# Reading an antibody interface with Fc gamma receptor IIIa

Fc gamma receptor IIIa is the IgG receptor through which natural killer cells recognize antibody-coated cells. The target here is a Homininae sequence that may cover just one domain of it, and the site is a patch made mostly of loops, with a few strand residues among them. The binder is an antibody Fv.

Target sequence: MWQLLLPTALLLLVSAGMRTEDLPKAVVFLEPQWYRVLEKDSVTLKCQGAYSPEDNSTQWFHNESLISSQASSYFIDAATVDDSGEYRCQTNLSTLSDPVQLEVHIVPLN

Starting design: VH: QITLKESGPTLVKPTQTLTLTCTVSGFSLTGYSVNWIRQPPGKALEWLGVIYSSGNADYNAAFMSRLTITKDNSKNQVVLTMNNMDPVDTATYYCARFNSSLNALALGYWGQGTLVTVSS VL: DIQMTQSPSSLSASVGDRVTITCKASQDILGDLAWYQQKPGKAPKLLIYDANSLDTGVPDRFSGSGYGTDFTFTISSLQPEDIATYFCQQEYSSPFTFGQGTKLEIK

Residues are numbered sequentially along each chain, not by an antibody scheme. All structures are models, and every effect on binding is a computed estimate that has not been tested by experiment.

The target's site has roughly three parts. P32 through R36 form a stretch around the aromatic W34. E39, K40, D41 and S42 form a polar, charged loop, with D77 and A78 nearby. L38, H105 and the tail from V107 to N110 offer a largely nonpolar surface. In the starting design, which is the first running best, the heavy chain covers the first two parts and shares the third with the light chain.

## The CDR3 loops and the target's nonpolar surface

The first variant is heavy-chain L105E, in CDR-H3, where the leucine rests against target L38 and V107. Predicted affinity falls sharply, and the running best is unchanged. The variant has no reliably modeled pose, so its contacts are unknown. A likely reason for the loss is that glutamate would have to shed water to sit between hydrocarbon side chains that offer its charge nothing in return.

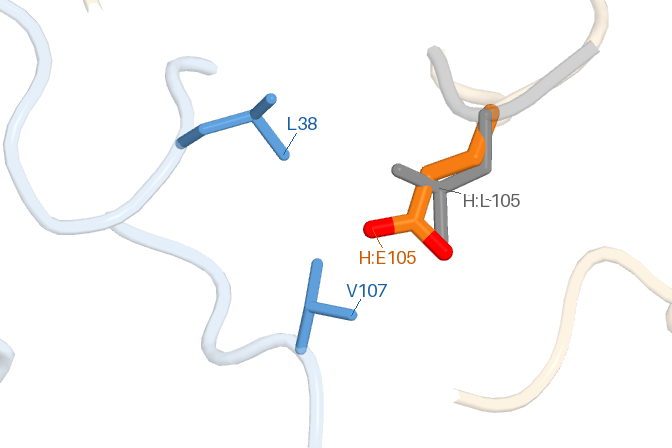
Heavy-chain L105E is laid onto the earlier design's pose, with the old side chain gray, the new one orange, and target L38 and V107 blue. Here and below, any dashes link polar atoms that lie close in one sampled model; only those that persist from model to model count as bonds in the text.

Next, heavy-chain D58L/L102W is combined with light-chain S94T. Heavy-chain D58 forms a salt bridge with target K40, while heavy-chain L102 touches target Y35 and makes a backbone hydrogen bond to target R36. Light-chain S94 pairs its backbone with those of target P108 and N110. This variant is expected to be a much weaker binder and is set aside. Its placement on the target is uncertain. Losing the salt bridge or crowding in a tryptophan could each be costly, but the mutations cannot be judged separately.

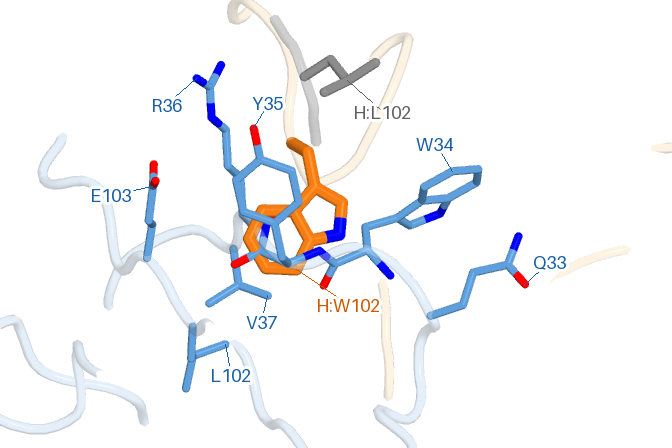
Heavy-chain L102W is overlaid on the earlier pose, near target residues including W34, Y35 and R36.

## CDR-H2 at the charged loop, and the flanking contacts

Heavy-chain S53H/S54Y comes with light-chain S93Y, exchanging serines for rings. Heavy-chain S53 hydrogen-bonds to target D41 and the backbone of target S42. Its neighbor S54 hydrogen-bonds to the target's K40 backbone and to S42, and touches target A78. Light-chain S93 lies against target P108. The result is a large fall in predicted affinity, and none of these mutations is kept. No dependable pose emerges. Serine can form hydrogen bonds where two backbones approach closely, and larger side chains may hold the loops apart.

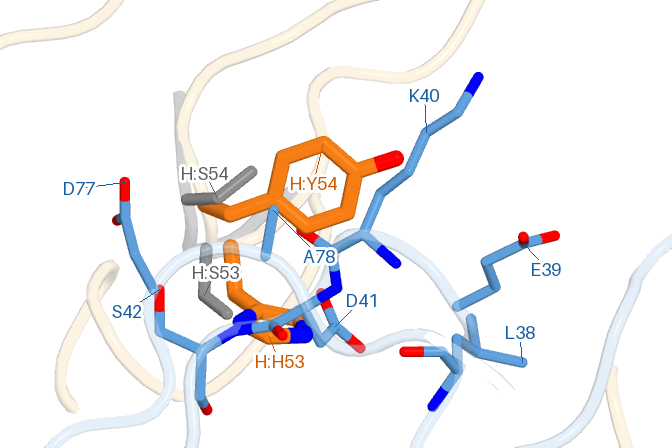
Heavy-chain S53H/S54Y is placed on the earlier pose beside target L38 through S42, D77 and A78.

Another variant joins heavy-chain S100T to light-chain Y92W/F96E. Heavy-chain S100 contacts target W34, light-chain Y92 only grazes target P108, and light-chain F96 sits against target V107. Predicted affinity drops far below that of the running best, which stays in place. The complex cannot be modeled with confidence. F96E is a plausible culprit because, like heavy-chain L105E, it puts a charge beside target V107, although the other mutations may contribute.

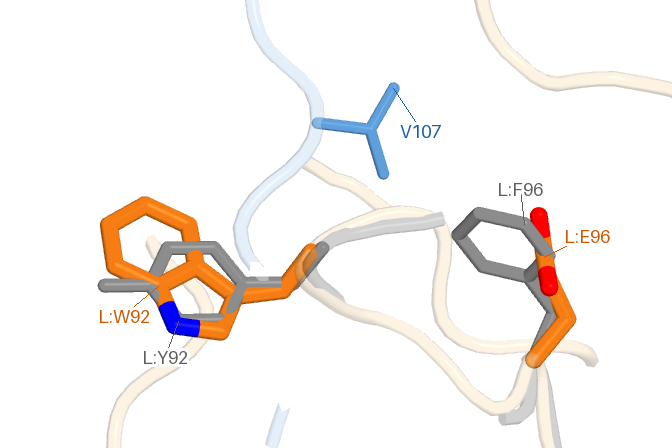
Light-chain Y92W/F96E is superimposed on the earlier pose with target V107.

Heavy-chain S54R changes only the serine that lies among target K40, S42 and A78. It is expected to give a far weaker binder and is dropped. There are no trustworthy new contacts to inspect, but here the loss belongs to a single mutation. Arginine is probably too long for this close approach, and its charge may be unwelcome near target K40. A size limit would also fit the earlier variant with tyrosine here.

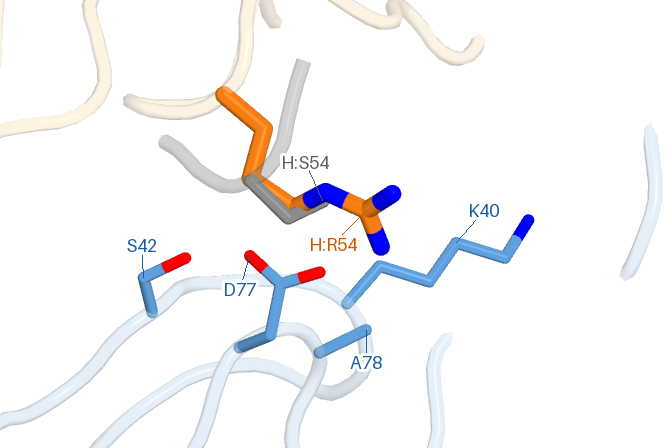
Heavy-chain S54R is shown with target K40, S42, D77 and A78.

Heavy-chain S53G/F98Y removes the hydroxyl from the serine bonded to target D41 and S42, and adds one to the phenylalanine resting on target L38. Predicted affinity falls steeply, so the starting design remains the running best. The models settle on no convincing arrangement. Glycine may forfeit side-chain hydrogen bonding and loosen CDR-H2, or tyrosine may push a polar group into a nonpolar contact.

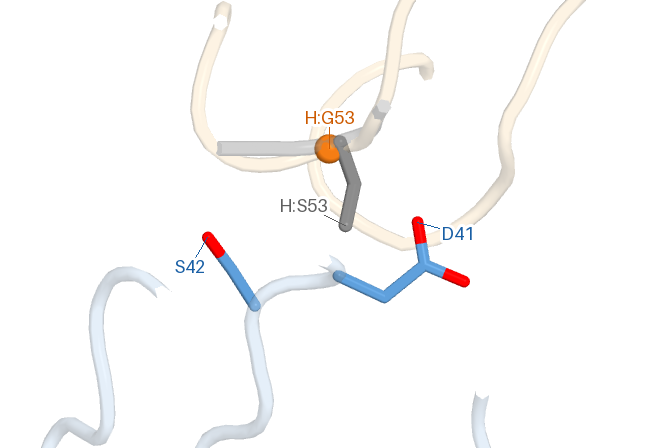
Heavy-chain S53G is laid onto the earlier pose next to target D41 and S42.

## Around the target's tryptophan and tail

Heavy-chain S100E alters a CDR-H3 serine that lies against target W34. The variant is expected to be a much weaker binder and is not carried forward. Its pose is unresolved. One reading is that a carboxylate is poorly solvated beside the tryptophan ring and is repelled by nearby acidic residues such as target D41.

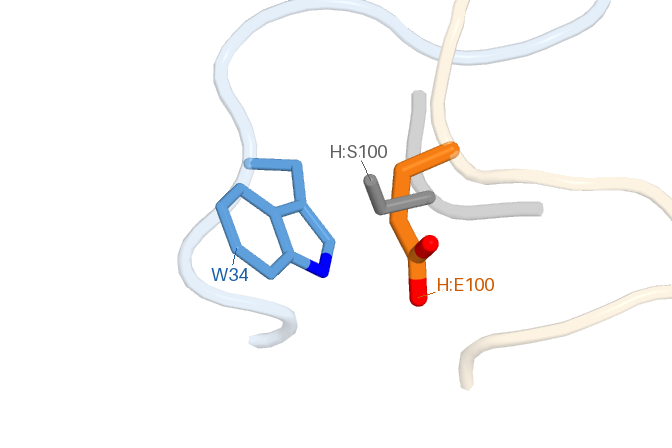
Heavy-chain S100E is shown beside target W34.

Light-chain S94L changes the CDR-L3 residue that holds target P108 and N110 through backbone-to-backbone hydrogen bonds. Predicted affinity rises, and this variant becomes the running best. Leucine retains those bonds and adds packing against target V107 and L109. The gain probably comes from covering nonpolar surface that serine leaves unused. A position that interacts through its backbone can still have room for a more useful side chain.

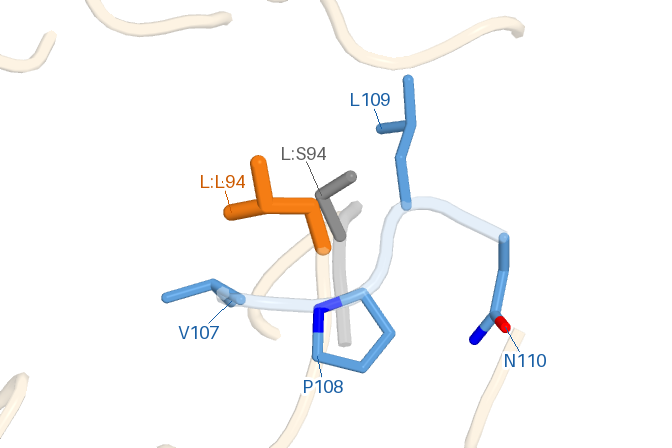
Light-chain S94L is shown with target V107, P108, L109 and N110.

On that background, heavy-chain S33A/N103S is paired with light-chain L94F. Heavy-chain S33 hydrogen-bonds to target D41, heavy-chain N103 both touches and hydrogen-bonds to target R36, and light-chain L94 holds the tail as just described. Predicted affinity is about the same, so the running best stands.

Heavy-chain A33 hardly reaches target D41, and heavy-chain S103 makes a backbone hydrogen bond to target R36. Light-chain F94 keeps the leucine's contacts, while light-chain F96 loses its contact with target V107. The tail seems to accept an aromatic partner, and the heavy-chain S33 bond appears dispensable, though gains and losses could be canceling.

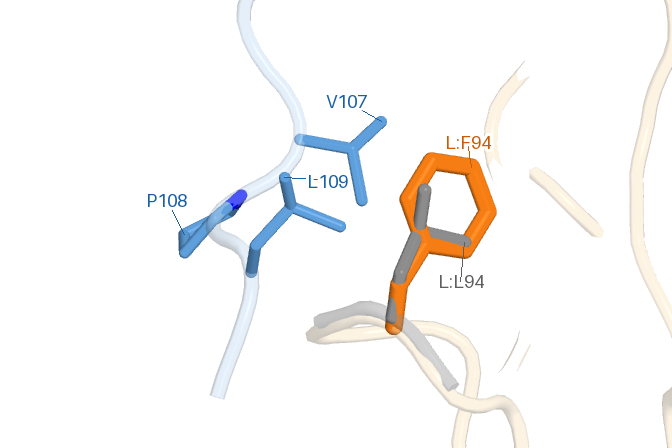
Light-chain L94F is shown against target V107, P108 and L109.

Heavy-chain S101E/N103K is tried with light-chain Y92F. Heavy-chain S101 touches target W34, heavy-chain N103 engages target R36, and light-chain Y92 just brushes target V107 and P108. This is expected to be a weaker binder, and it is not kept. Heavy-chain E101 still touches target W34, and light-chain F92 remains marginal. Heavy-chain K103 now lies against target Y35, with only a backbone hydrogen bond to target R36. Lost packing on that arginine, or a lysine's like charge near it, may explain the decline, as might the acid beside the tryptophan.

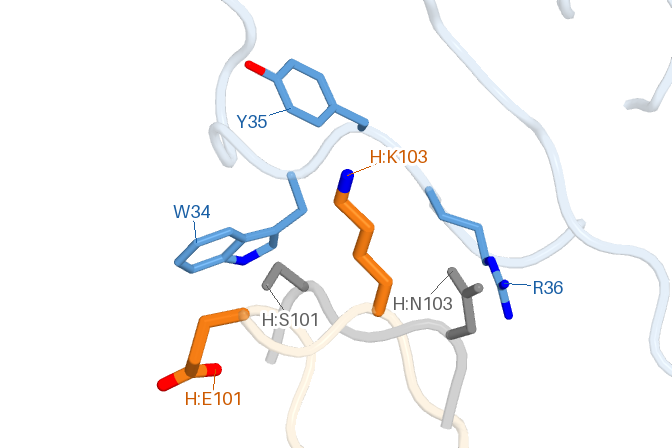
Heavy-chain S101E/N103K is shown with target W34, Y35 and R36.

## Within and beside the contact loops

Heavy-chain A57T/A104V changes an alanine in CDR-H2 and another in CDR-H3, neither in steady contact with the target. Predicted affinity rises, and both mutations join light-chain S94L in the running best. The new residues make no steady contact either, so contacts do not explain the gain. These beta-branched side chains might help hold the loops in a suitable shape, but that is conjecture, and neither can be credited alone.

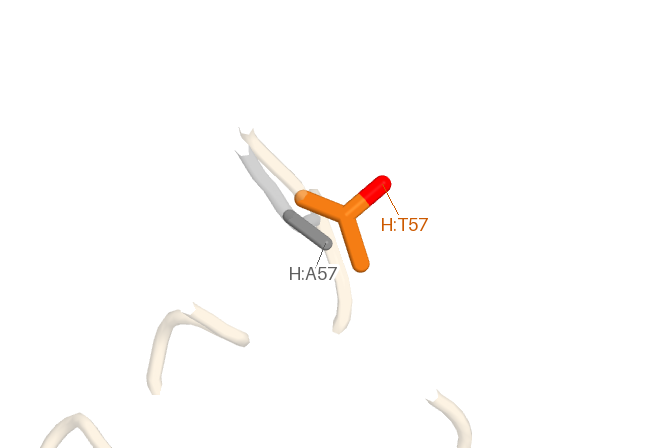
Heavy-chain A57T is shown with no target residue close enough to draw.

In heavy-chain Y52R/L102H, the tyrosine being replaced lies against target K40 and D41, and the leucine against target Y35. A far weaker binder is expected, and the running best is retained. No reliable complex is available to interpret. Arginine might seem a good partner for target D41, but it would also approach target K40 and give up the ring's packing surface. The more polar histidine may add to the loss.

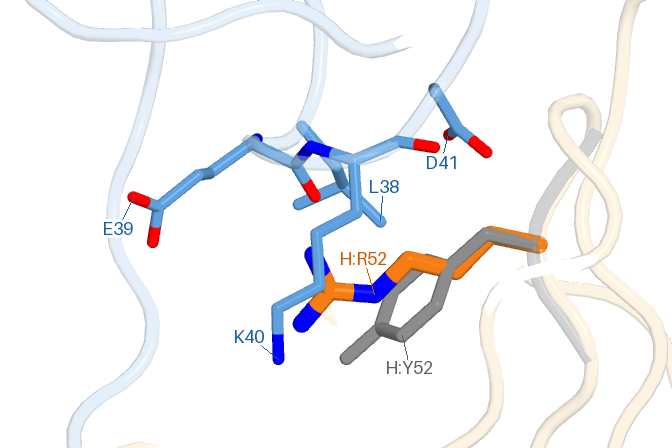
Heavy-chain Y52R is overlaid on the earlier pose with target L38, E39, K40 and D41.

Heavy-chain G31A comes with light-chain L94N. The CDR-H1 glycine makes only glancing contact with target P32 and S42, while the leucine covers target V107 and L109 and bonds to the tail's backbone. Predicted affinity falls a long way, and both mutations are discarded.

Heavy-chain A31 now rests on target P32, and heavy-chain N103 loses its hydrogen bond to target R36. Light-chain N94 keeps the backbone bonds but loses the nonpolar packing. Asparagine is close to leucine in size, so this suggests that the tail needs a nonpolar surface from its partner, although a cost from replacing the glycine cannot be excluded.

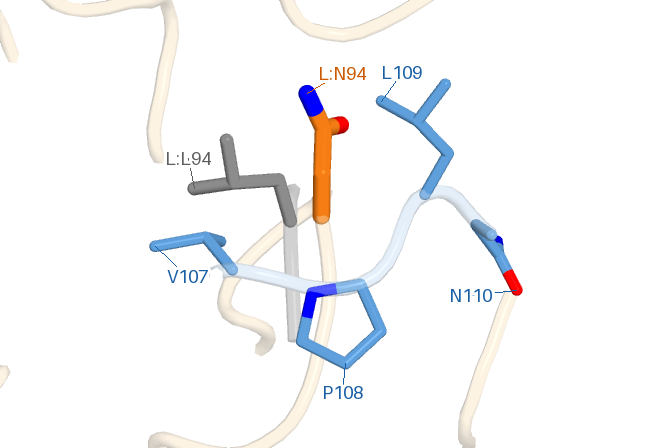
Light-chain L94N is shown beside target V107, P108, L109 and N110.

Heavy-chain Y52T/S53D is combined with light-chain L94Y. Heavy-chain Y52 lies on target K40 and D41, heavy-chain S53 hydrogen-bonds to target D41 and S42, and light-chain L94 grips the tail. The variant is expected to be a much weaker binder, leaving the running best as it is. Its bound geometry is uncertain. The CDR-H2 mutations offer a likely explanation, since they remove a packing ring and place a negative charge next to target D41.

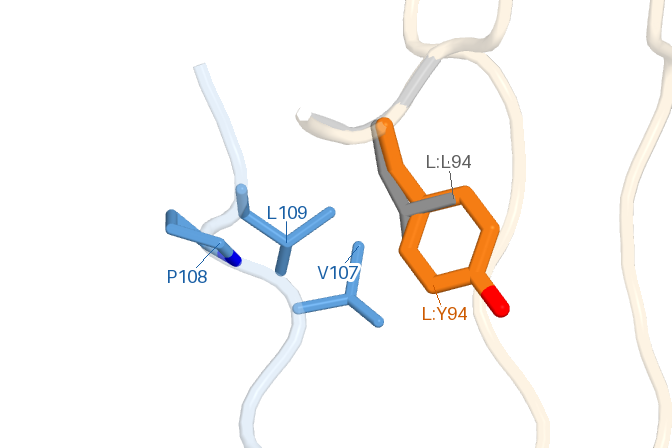
Light-chain L94Y is placed on the earlier pose near target V107, P108 and L109.

Heavy-chain S100Y is tried with light-chain Q27L/L94Y. Heavy-chain S100 touches target W34, light-chain Q27 in CDR-L1 has no steady target contact, and light-chain L94 covers target V107 and L109. Predicted affinity rises, making this the running best.

Heavy-chain Y100 packs against target W34 and D41 and hydrogen-bonds to the aspartate. Unlike glutamate here, tyrosine offers a ring to the tryptophan and a donor to the acid, which plausibly accounts for the difference. Light-chain Y94 preserves the leucine's contacts, suggesting that it is not the main problem in the preceding variant, and light-chain L27 makes no steady contact. Elsewhere, heavy-chain Y52 regains contact with target L38, while heavy-chain N103 loses its hold on target R36. The gain belongs to the combination.

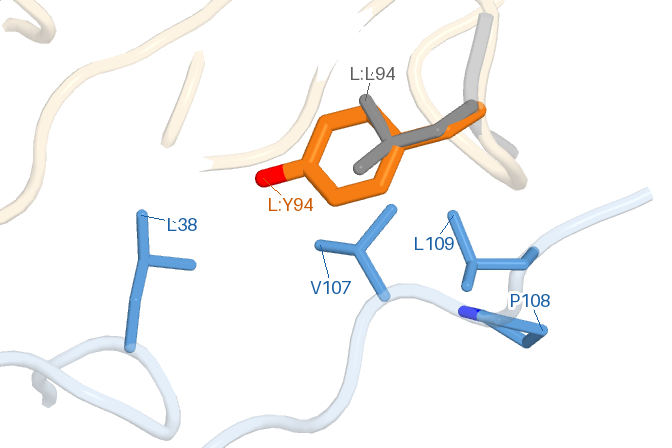
Light-chain L94Y is shown with target L38, V107, P108 and L109.

## The whole interface

The overall best design carries heavy-chain A57T/S100Y/A104V and light-chain Q27L/S94Y, and it is expected to be a far stronger binder than the starting design.

Final design: VH: QITLKESGPTLVKPTQTLTLTCTVSGFSLTGYSVNWIRQPPGKALEWLGVIYSSGNTDYNAAFMSRLTITKDNSKNQVVLTMNNMDPVDTATYYCARFNYSLNVLALGYWGQGTLVTVSS VL: DIQMTQSPSSLSASVGDRVTITCKASLDILGDLAWYQQKPGKAPKLLIYDANSLDTGVPDRFSGSGYGTDFTFTISSLQPEDIATYFCQQEYSYPFTFGQGTKLEIK

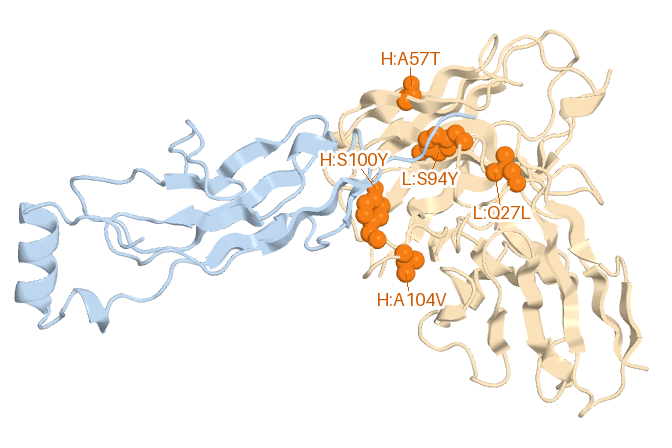
The whole final complex shows the target in pale blue, the binder in pale orange, and side chains that differ from the start as orange spheres.

At the target's charged loop, the predictions favor a close polar fit. Heavy-chain S53 and S54 supply small hydrogen-bonding side chains, supported by heavy-chain S33. Heavy-chain Y52 and N56 lie against target K40, and heavy-chain D58 pairs with its charge. Around target W34, the favored design has aromatic residues that can also hydrogen-bond, heavy-chain Y32 and Y100, alongside the small heavy-chain S101.

On the nonpolar surface, the predictions favor hydrophobic partners: heavy-chain F98 on target L38, light-chain F96 on target V107, and heavy-chain L105, which in the final model rests on target H105. Light-chain position 94 does best with leucine or an aromatic ring covering target V107 and L109, with its backbone bonds to the tail intact. Positions just outside the contacts are also worth varying.

The predictions most clearly disfavor glutamate at heavy-chain 100 or 105 and arginine at heavy-chain 54. With less certainty, because the mutations come in groups, they also disfavor replacing heavy-chain Y52 or S53, putting a charge at light-chain 96, and placing asparagine at light-chain 94.